# Nanobody design against a Saliceae TF-B3 domain-containing protein

Target: MEAVNKVLSNSDTANKRLEFPVRSLQAFPMPDGQNSMEFVAFDRLQKPWKFKVSIRNEGRYPKPWLNGEWDDYVHEKGLKKGDKVIFTMDDQENGDRIYYIRAERKLFGKQKAVSFGAVKKFSQVE

Starting nanobody, numbered sequentially along the chain: QVKLEESGGGLVQAGGSLRLSCAASERTLVNYNSAWFRQAPGAEREFVAVILAKGNLTYYADSVKGRFTISRDNAKVTVYLQMNNLKREDTAVYFCAVMRIWSLLGALEKVDYWGQGTQVTVSS

Computed backbone of the complex, before any changes:
Amino acid sequence: MEAVNKVLSNSDTANKRLEFPVRSLQAFPMPDGQNSMEFVAFDRLQKPWKFKVSIRNEGRYPKPWLNGEWDDYVHEKGLKKGDKVIFTMDDQENGDRIYYIRAERKLFGKQKAVSFGAVKKFSQVE
Amino acid sequence: QVKLEESGGGLVQAGGSLRLSCAASERTLVNYNSAWFRQAPGAEREFVAVILAKGNLTYYADSVKGRFTISRDNAKVTVYLQMNNLKREDTAVYFCAVMRIWSLLGALEKVDYWGQGTQVTVSS
């Protein structure tokens, strides 16, 4: 099940946070009285990434964004403006929720898995 | 009823290694997430590592990442914690834990069953 699907802007890669639509907040249930939560998402290499979803009220509307290890993820995967990031969730029968993260890049007009930086382990995405 | 038995604790020099084991009495626990917590004297019990029932996915506290490895043998219904490059601040009682729900990091109240604990002491 899809939680977030976003084509990255310049600010998503430069400002150490991912901004996303308010309707996607339903994938991230907040504890009572709190406007943030932490969760772990696993990439396709089964590497865990700890993220934080926060809601900040600025005047008239909430501004949801995601940080935590977001900047580290961007750098390890070599993400740029125009890449797509996808969070999915798998709801287990026992009531547990497991989050996953992947990235996609258009190459020659098609979305393809790409090699990411030689300093870090390669990630293949579909 | 459900019983978790830890073993493998002891005294070790800084920089050394230990391997902890946690054997479960009931085979149904292969469907649970398994974790290690630790508690130093005078401190609160803290999360160390978890291995999820699904996919053998793992997650580690920052303080142990890269040094500790959690693993599981479902045939033996046993969870392991390999601890390498031990430091004095790793000294604690280590507790095996199992839980059906892994939704909040370090949430002690989500643990369904606890082991009795095994002492790990790291000397300088």

All structures and binding effects here were computed, not measured.

## CDR2 and CDR3 on the target's strands

Step 1 introduced G55K and L105T, with which the target was predicted to be held more tightly. In CDR2, Gly55 had grazed target Gln46, and lysine also brushed target Tyr100. In CDR3, Leu105 had lacked a steady partner, while threonine just reached target Glu38. Polar side chains may have suited these peripheral sites, though such light contacts explained little. This variant became the parent.

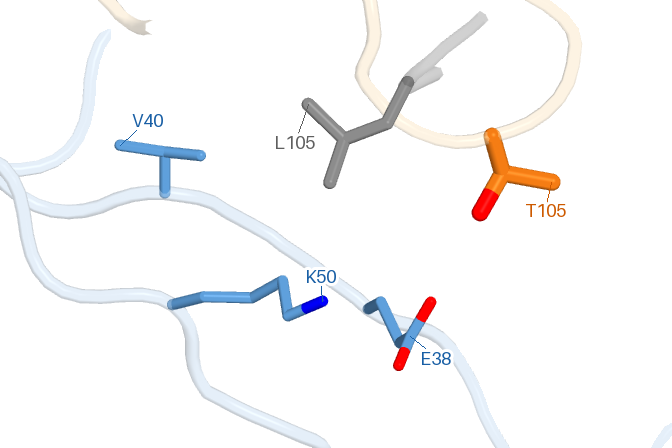
L105T near target Glu38, Val40 and Lys50, with the old side chain gray, the new one orange and target residues blue. The close-ups each come from a single predicted structure, whose polar contacts are dashed; the description keeps to bonds found in a majority of the models.

Step 2, Y59N with I101E, was predicted to reduce affinity sharply. In the parent, Tyr59 of CDR2 lay against target Val40 and Pro48, and Ile101 of CDR3 against target Gly95 and Asp96. The variant could not be placed reliably. Asparagine offered less nonpolar surface, and glutamate may have been repelled by Asp96.

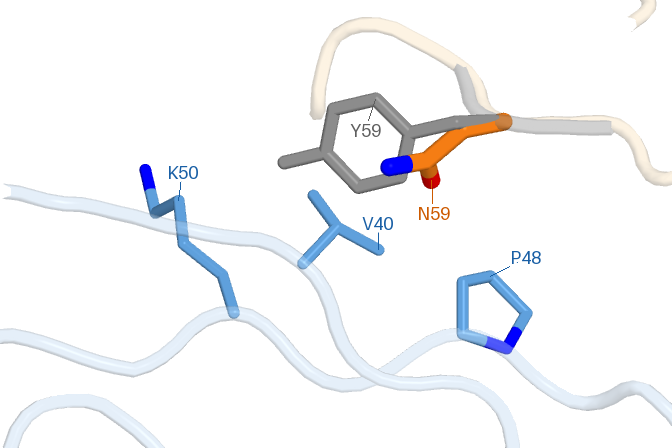
Y59N, laid onto the earlier pose, near target Val40, Pro48 and Lys50.

Due to L57A and T58I in step 3, the modelled interaction was severely undermined, and its geometry became uncertain. In CDR2, Leu57 had rested on target Phe42, Gln46 and Tyr100, whereas Thr58 only skimmed Phe42 and Pro48. Alanine was probably too short to cover that partly aromatic patch.

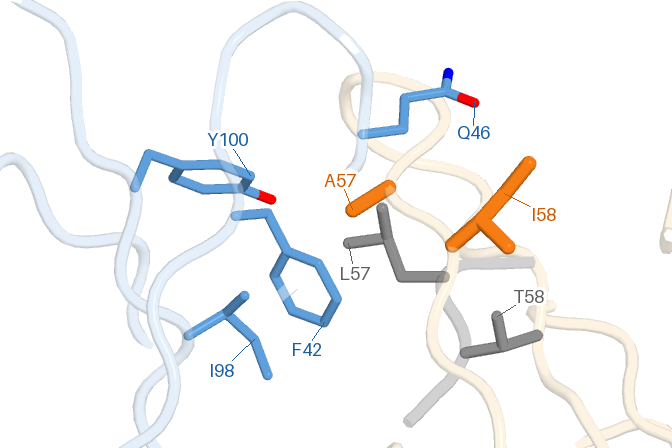
L57A and T58I near target Phe42, Gln46, Ile98 and Tyr100.

The Y59M and R100K variant of step 4 lost much of its predicted affinity and had no dependable binding mode. Flexible methionine may have been a poor substitute for the flat ring over target Val40 and Pro48. The binder's Arg100, in CDR3, had formed a backbone hydrogen bond with target Asn94, which lysine could in principle have kept.

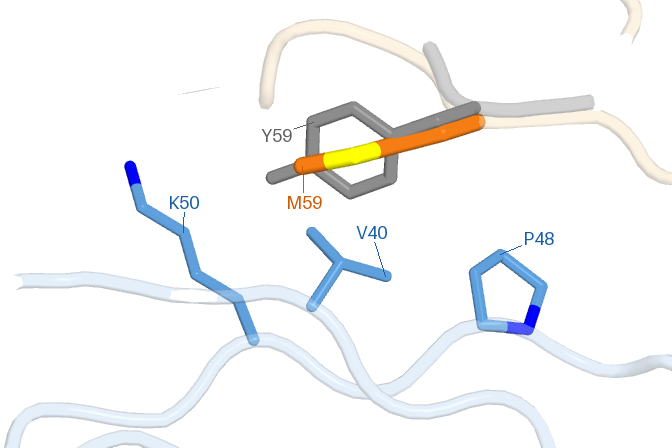
Y59M near target Val40, Pro48 and Lys50.

In step 5, L57P and I101Y greatly weakened modelled binding. Proline kept only Phe42 of the leucine's target partners. Tyr101 settled against target Gln92, Glu93 and Asn94, hydrogen-bonding to Glu93, and the pose shifted. The binder lost its hydrogen bonds from Asn33 to Asp96 and from Arg100 to Asn94, plus Lys54's contact with Ile98. The new contacts apparently could not replace the old.

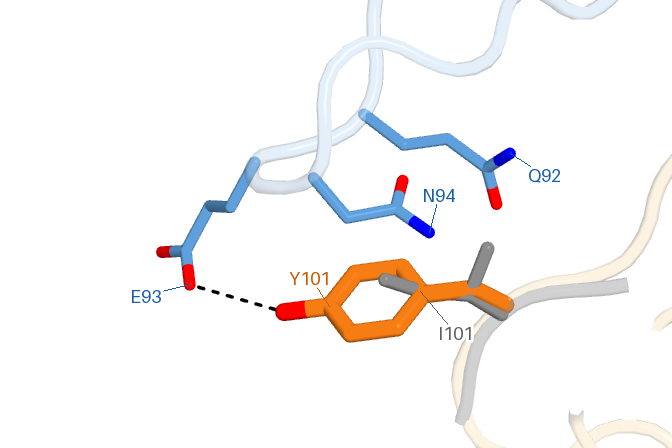
I101Y near target Gln92, Glu93 and Asn94, with the old binder laid onto the new pose.

With Y59W and I101V, step 6 was expected to hold the target far more weakly. Tryptophan retained target Val40 and Pro48 and added Lys50, while the binder's Leu104 gained target Phe39. Valine kept target Asp96 but lost Gly95. The contacts did not readily explain so large a drop.

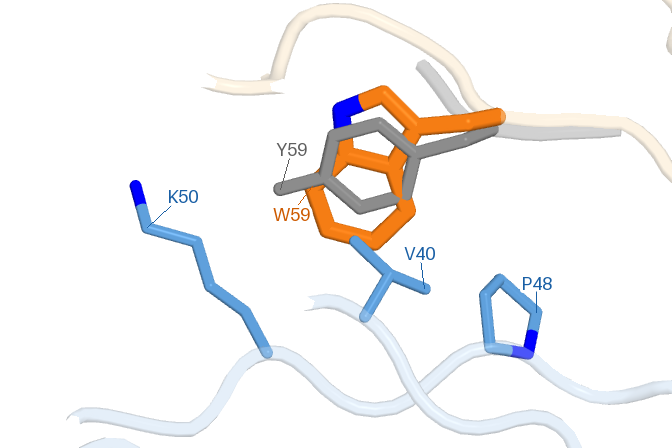
Y59W near target Val40, Pro48 and Lys50.

Step 7, K55H with L104I, came out roughly affinity-neutral in the prediction. Histidine skimmed target Gln46 and Tyr100 as lysine had. In CDR3, Leu104 had leaned on target Glu38 and Lys50, and isoleucine met Glu38, Phe39 and Val40, suggesting some latitude in hydrophobic shape. The parent was retained.

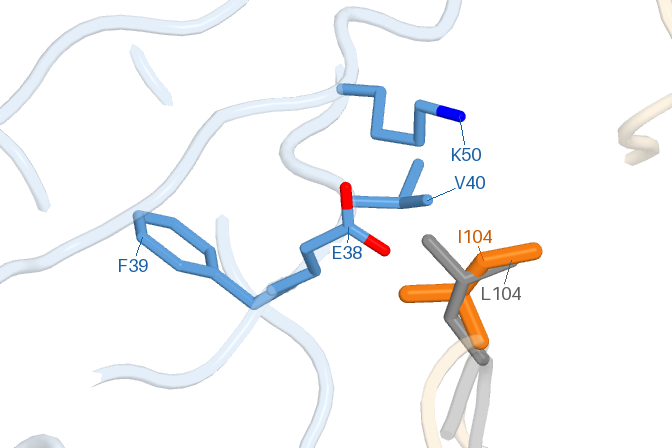
L104I near target Glu38, Phe39, Val40 and Lys50.

Y59D and I101T, in step 8, badly undermined the predicted interaction and left no trustworthy placement. Aspartate put a charge where the ring had covered target Val40 and Pro48, and threonine offered less hydrocarbon to target Gly95 and Asp96. Either could have been costly.

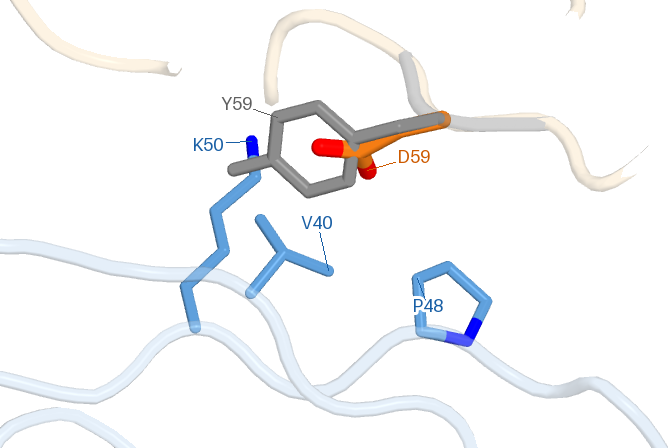
Y59D near target Val40, Pro48 and Lys50.

## Around target Asp96 and Glu38

The step 9 variant, carrying L52W and D112E, gained predicted affinity. In CDR2, tryptophan preserved Leu52's packing against target Phe42 and Ile98 and added a hydrogen bond to Asp96. An indole can supply both a nonpolar face and a donor, making it the likelier contributor, since neither residue at CDR3 position 112 had a steady target contact.

Elsewhere, the binder's Lys55 took over from Lys54 both a salt bridge to target Asp90 and a contact with Ile98. Its Asn31 gained a backbone hydrogen bond to target Asn94, while Ile101 lost Asp96. Both mutations entered the parent.

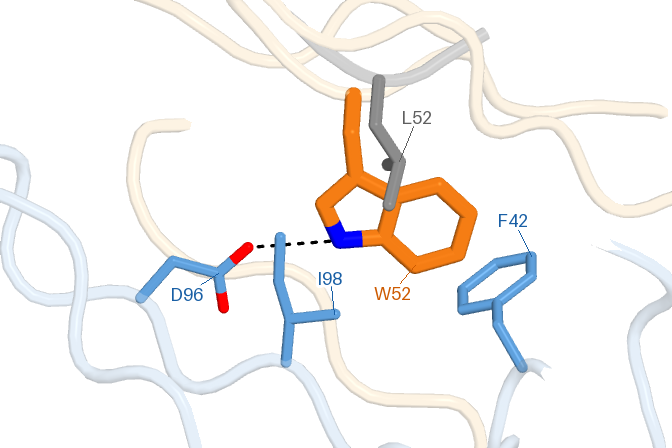
L52W near target Phe42, Asp96 and Ile98.

In step 10, N33L and L104R weakened computed binding substantially. Asn33 of CDR1 had hydrogen-bonded to target Asp96, which a leucine side chain cannot do, and Leu33 merely brushed Asn94 and Asp96. Leu104 had fitted against target Glu38, Phe39 and Lys50, but arginine only grazed the two charged residues, perhaps repelled by Lys50. The binder also lost Arg100's packing against Asn94 and the backbone-mediated hydrogen bonds from Trp102 to Asp96 and Thr105 to Glu38.

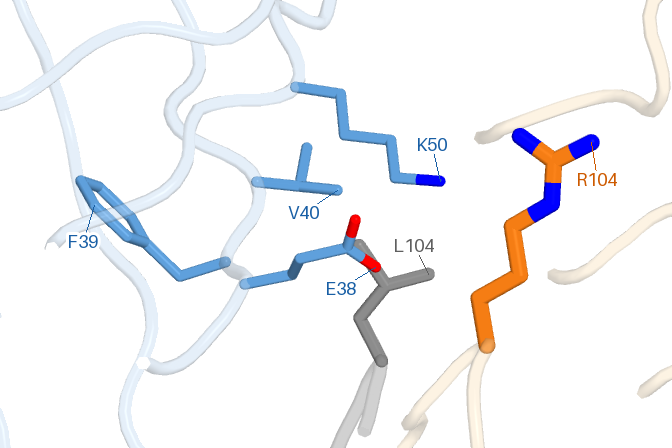
L104R near target Glu38, Phe39, Val40 and Lys50.

With K54R and W102F in step 11, the target was predicted to be held about equally tightly. Lys54 of CDR2 by then only skimmed target Glu93, so arginine's lack of a steady partner probably cost little. In CDR3, phenylalanine gave up Trp102's contact with target Val40 but kept the backbone hydrogen bond to Asp96. Neither mutation was carried forward.

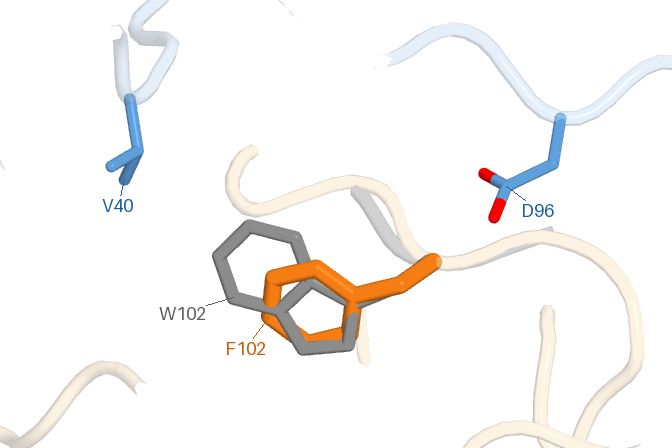
W102F near target Val40 and Asp96.

Step 12, N56D with L104V, was computed to be affinity-enhancing. In CDR2, aspartate grazed target Gln46 just as asparagine had. Valine kept all of Leu104's target partners, Glu38, Phe39 and Lys50, although the binder's Thr105 lost its hydrogen bond to the Glu38 backbone. A compact hydrophobe seemed sufficient, but the contacts left the gain unexplained. This became the parent.

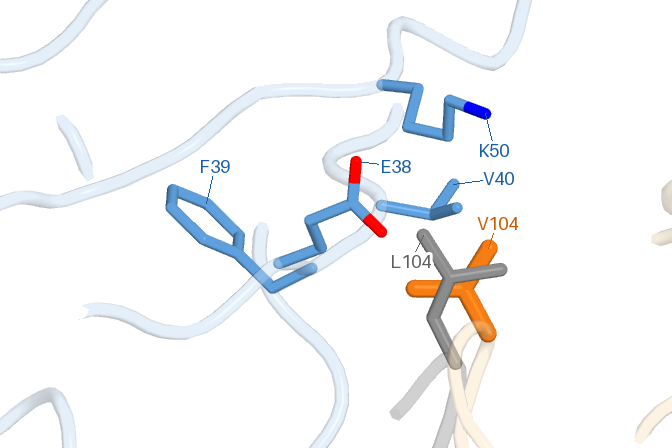
L104V near target Glu38, Phe39, Val40 and Lys50.

## The Val40–Phe42 patch and the Asn94–Asp96 turn

Due to Y59Q and I101G in step 13, the modelled interaction was heavily undermined. Glutamine only brushed target Val40, Pro48 and Lys50. Glycine lost Ile101's contact with target Gly95 and merely skimmed Asp96. The binder's Arg100 also lost its hydrogen bond to Asn94, and Trp102 left Val40, perhaps because glycine loosened CDR3.

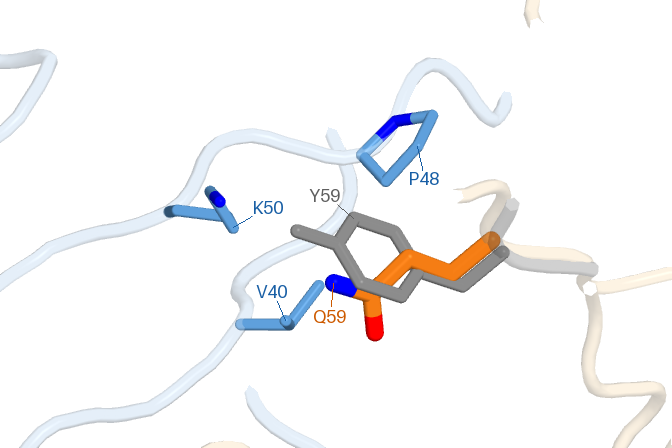
Y59Q near target Val40, Pro48 and Lys50.

The A53G and Y59V variant of step 14 lost a great deal of predicted affinity. Position 53 in CDR2 traded a faint contact with target Asn94 for one with Ile98. Valine met target Phe42 instead of Val40 and Pro48. The binder's Trp52 gained packing against Val40 and Asp96, and Ile101 regained Asp96, but Lys55 lost both its Asp90 salt bridge and Ile98. The rearrangement apparently cost more than it returned.

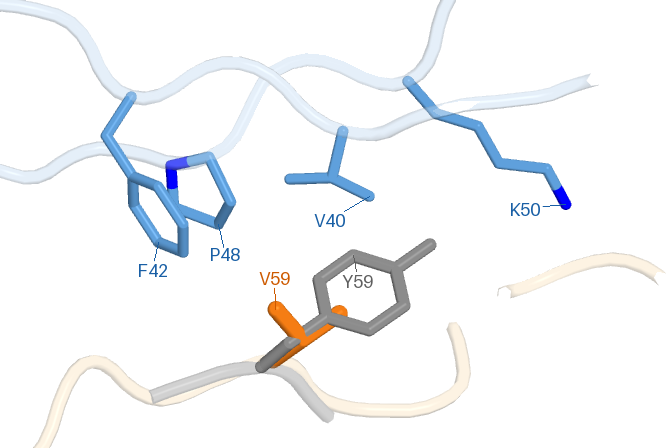
Y59V near target Val40, Phe42, Pro48 and Lys50.

In step 15, D56Y and Y59I drastically weakened predicted binding, leaving no credible arrangement of the complex. Tyrosine added bulk where Asp56 had just reached target Gln46. Isoleucine replaced the ring over target Val40 and Pro48, hinting that hydrophobicity alone was insufficient there.

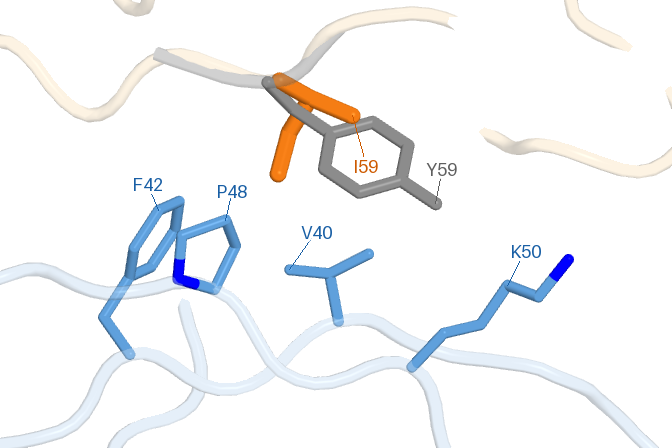
Y59I, laid onto the earlier pose, near target Val40, Phe42, Pro48 and Lys50.

With N33T and I101L, step 16 was expected to hold the target much more weakly. Threonine preserved the hydrogen bond to target Asp96, and leucine kept target Gly95 while adding Asp96. These contacts did not account for the loss.

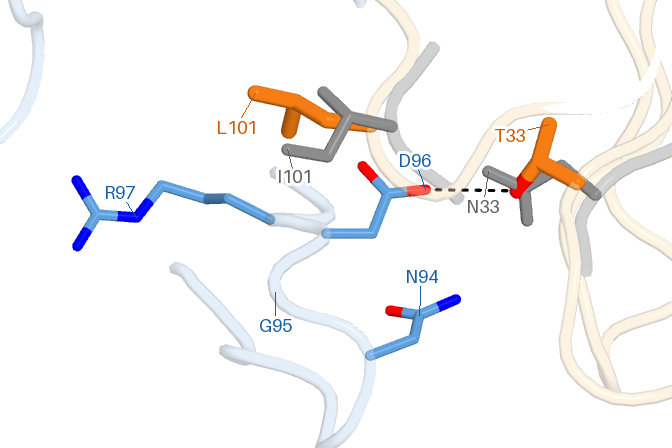
I101L and N33T near target Asn94, Gly95, Asp96 and Arg97.

Step 17, L57I with W102V, was predicted to be strongly affinity-reducing. Isoleucine kept target Phe42, Gln46 and Ile98 but lost target Tyr100, possibly because it branches closer to the backbone. Valine gave up Trp102's contact with target Val40 and only grazed Asp96, and the binder's Arg100 lost its hydrogen bond to Asn94.

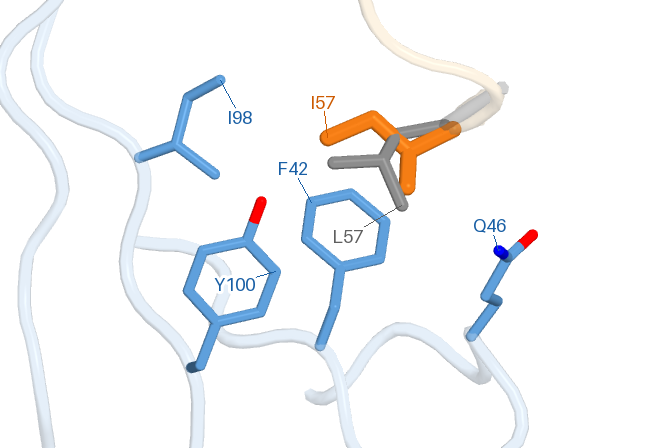
L57I near target Phe42, Gln46, Ile98 and Tyr100.

## The whole interface

The best design came from step 12 and carried L52W, G55K, N56D, L104V, L105T and D112E. It was predicted to bind far better than the starting nanobody, with a confidently modelled interface.

Final nanobody: QVKLEESGGGLVQAGGSLRLSCAASERTLVNYNSAWFRQAPGAEREFVAVIWAKKDLTYYADSVKGRFTISRDNAKVTVYLQMNNLKREDTAVYFCAVMRIWSVTGALEKVEYWGQGTQVTVSS

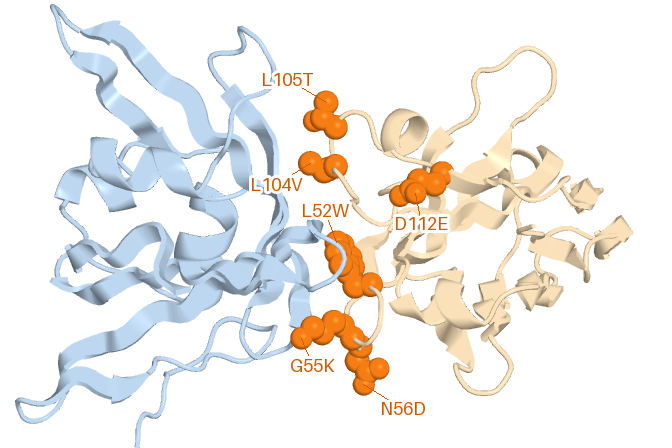
The final complex, with the target pale blue, the binder pale orange and side chains that differ from the start as orange spheres.

Mutations always came in pairs, so preferences at single positions remained inferences. On the target's strands, the predictions favored shaped nonpolar cover: binder Tyr59 over Val40 and Pro48, Leu57 over Phe42, Gln46, Ile98 and Tyr100, and Trp52 over Phe42 and Ile98. They also favored an aromatic residue at binder position 102 and a branched hydrophobe at 104, against target Glu38, Phe39 and Lys50.

Target Asp96 was served by hydrogen-bond donors, Asn33 and Trp52, while Asp90 paired with Lys55 and Glu38 with Thr105. In the neighboring turn, Ile101 covered target Gly95, and Asn31 and Arg100 made backbone hydrogen bonds with target Asn94.

The predictions argued against replacing the binder's Tyr59, Ile101, Leu57 or Asn33, since every variant that did so fared far worse, even with similar side chains. Arginine at 104 and valine at 102 were also suspect. Peripheral binder positions such as 54, 55, 56, 105 and 112 offered more room for change.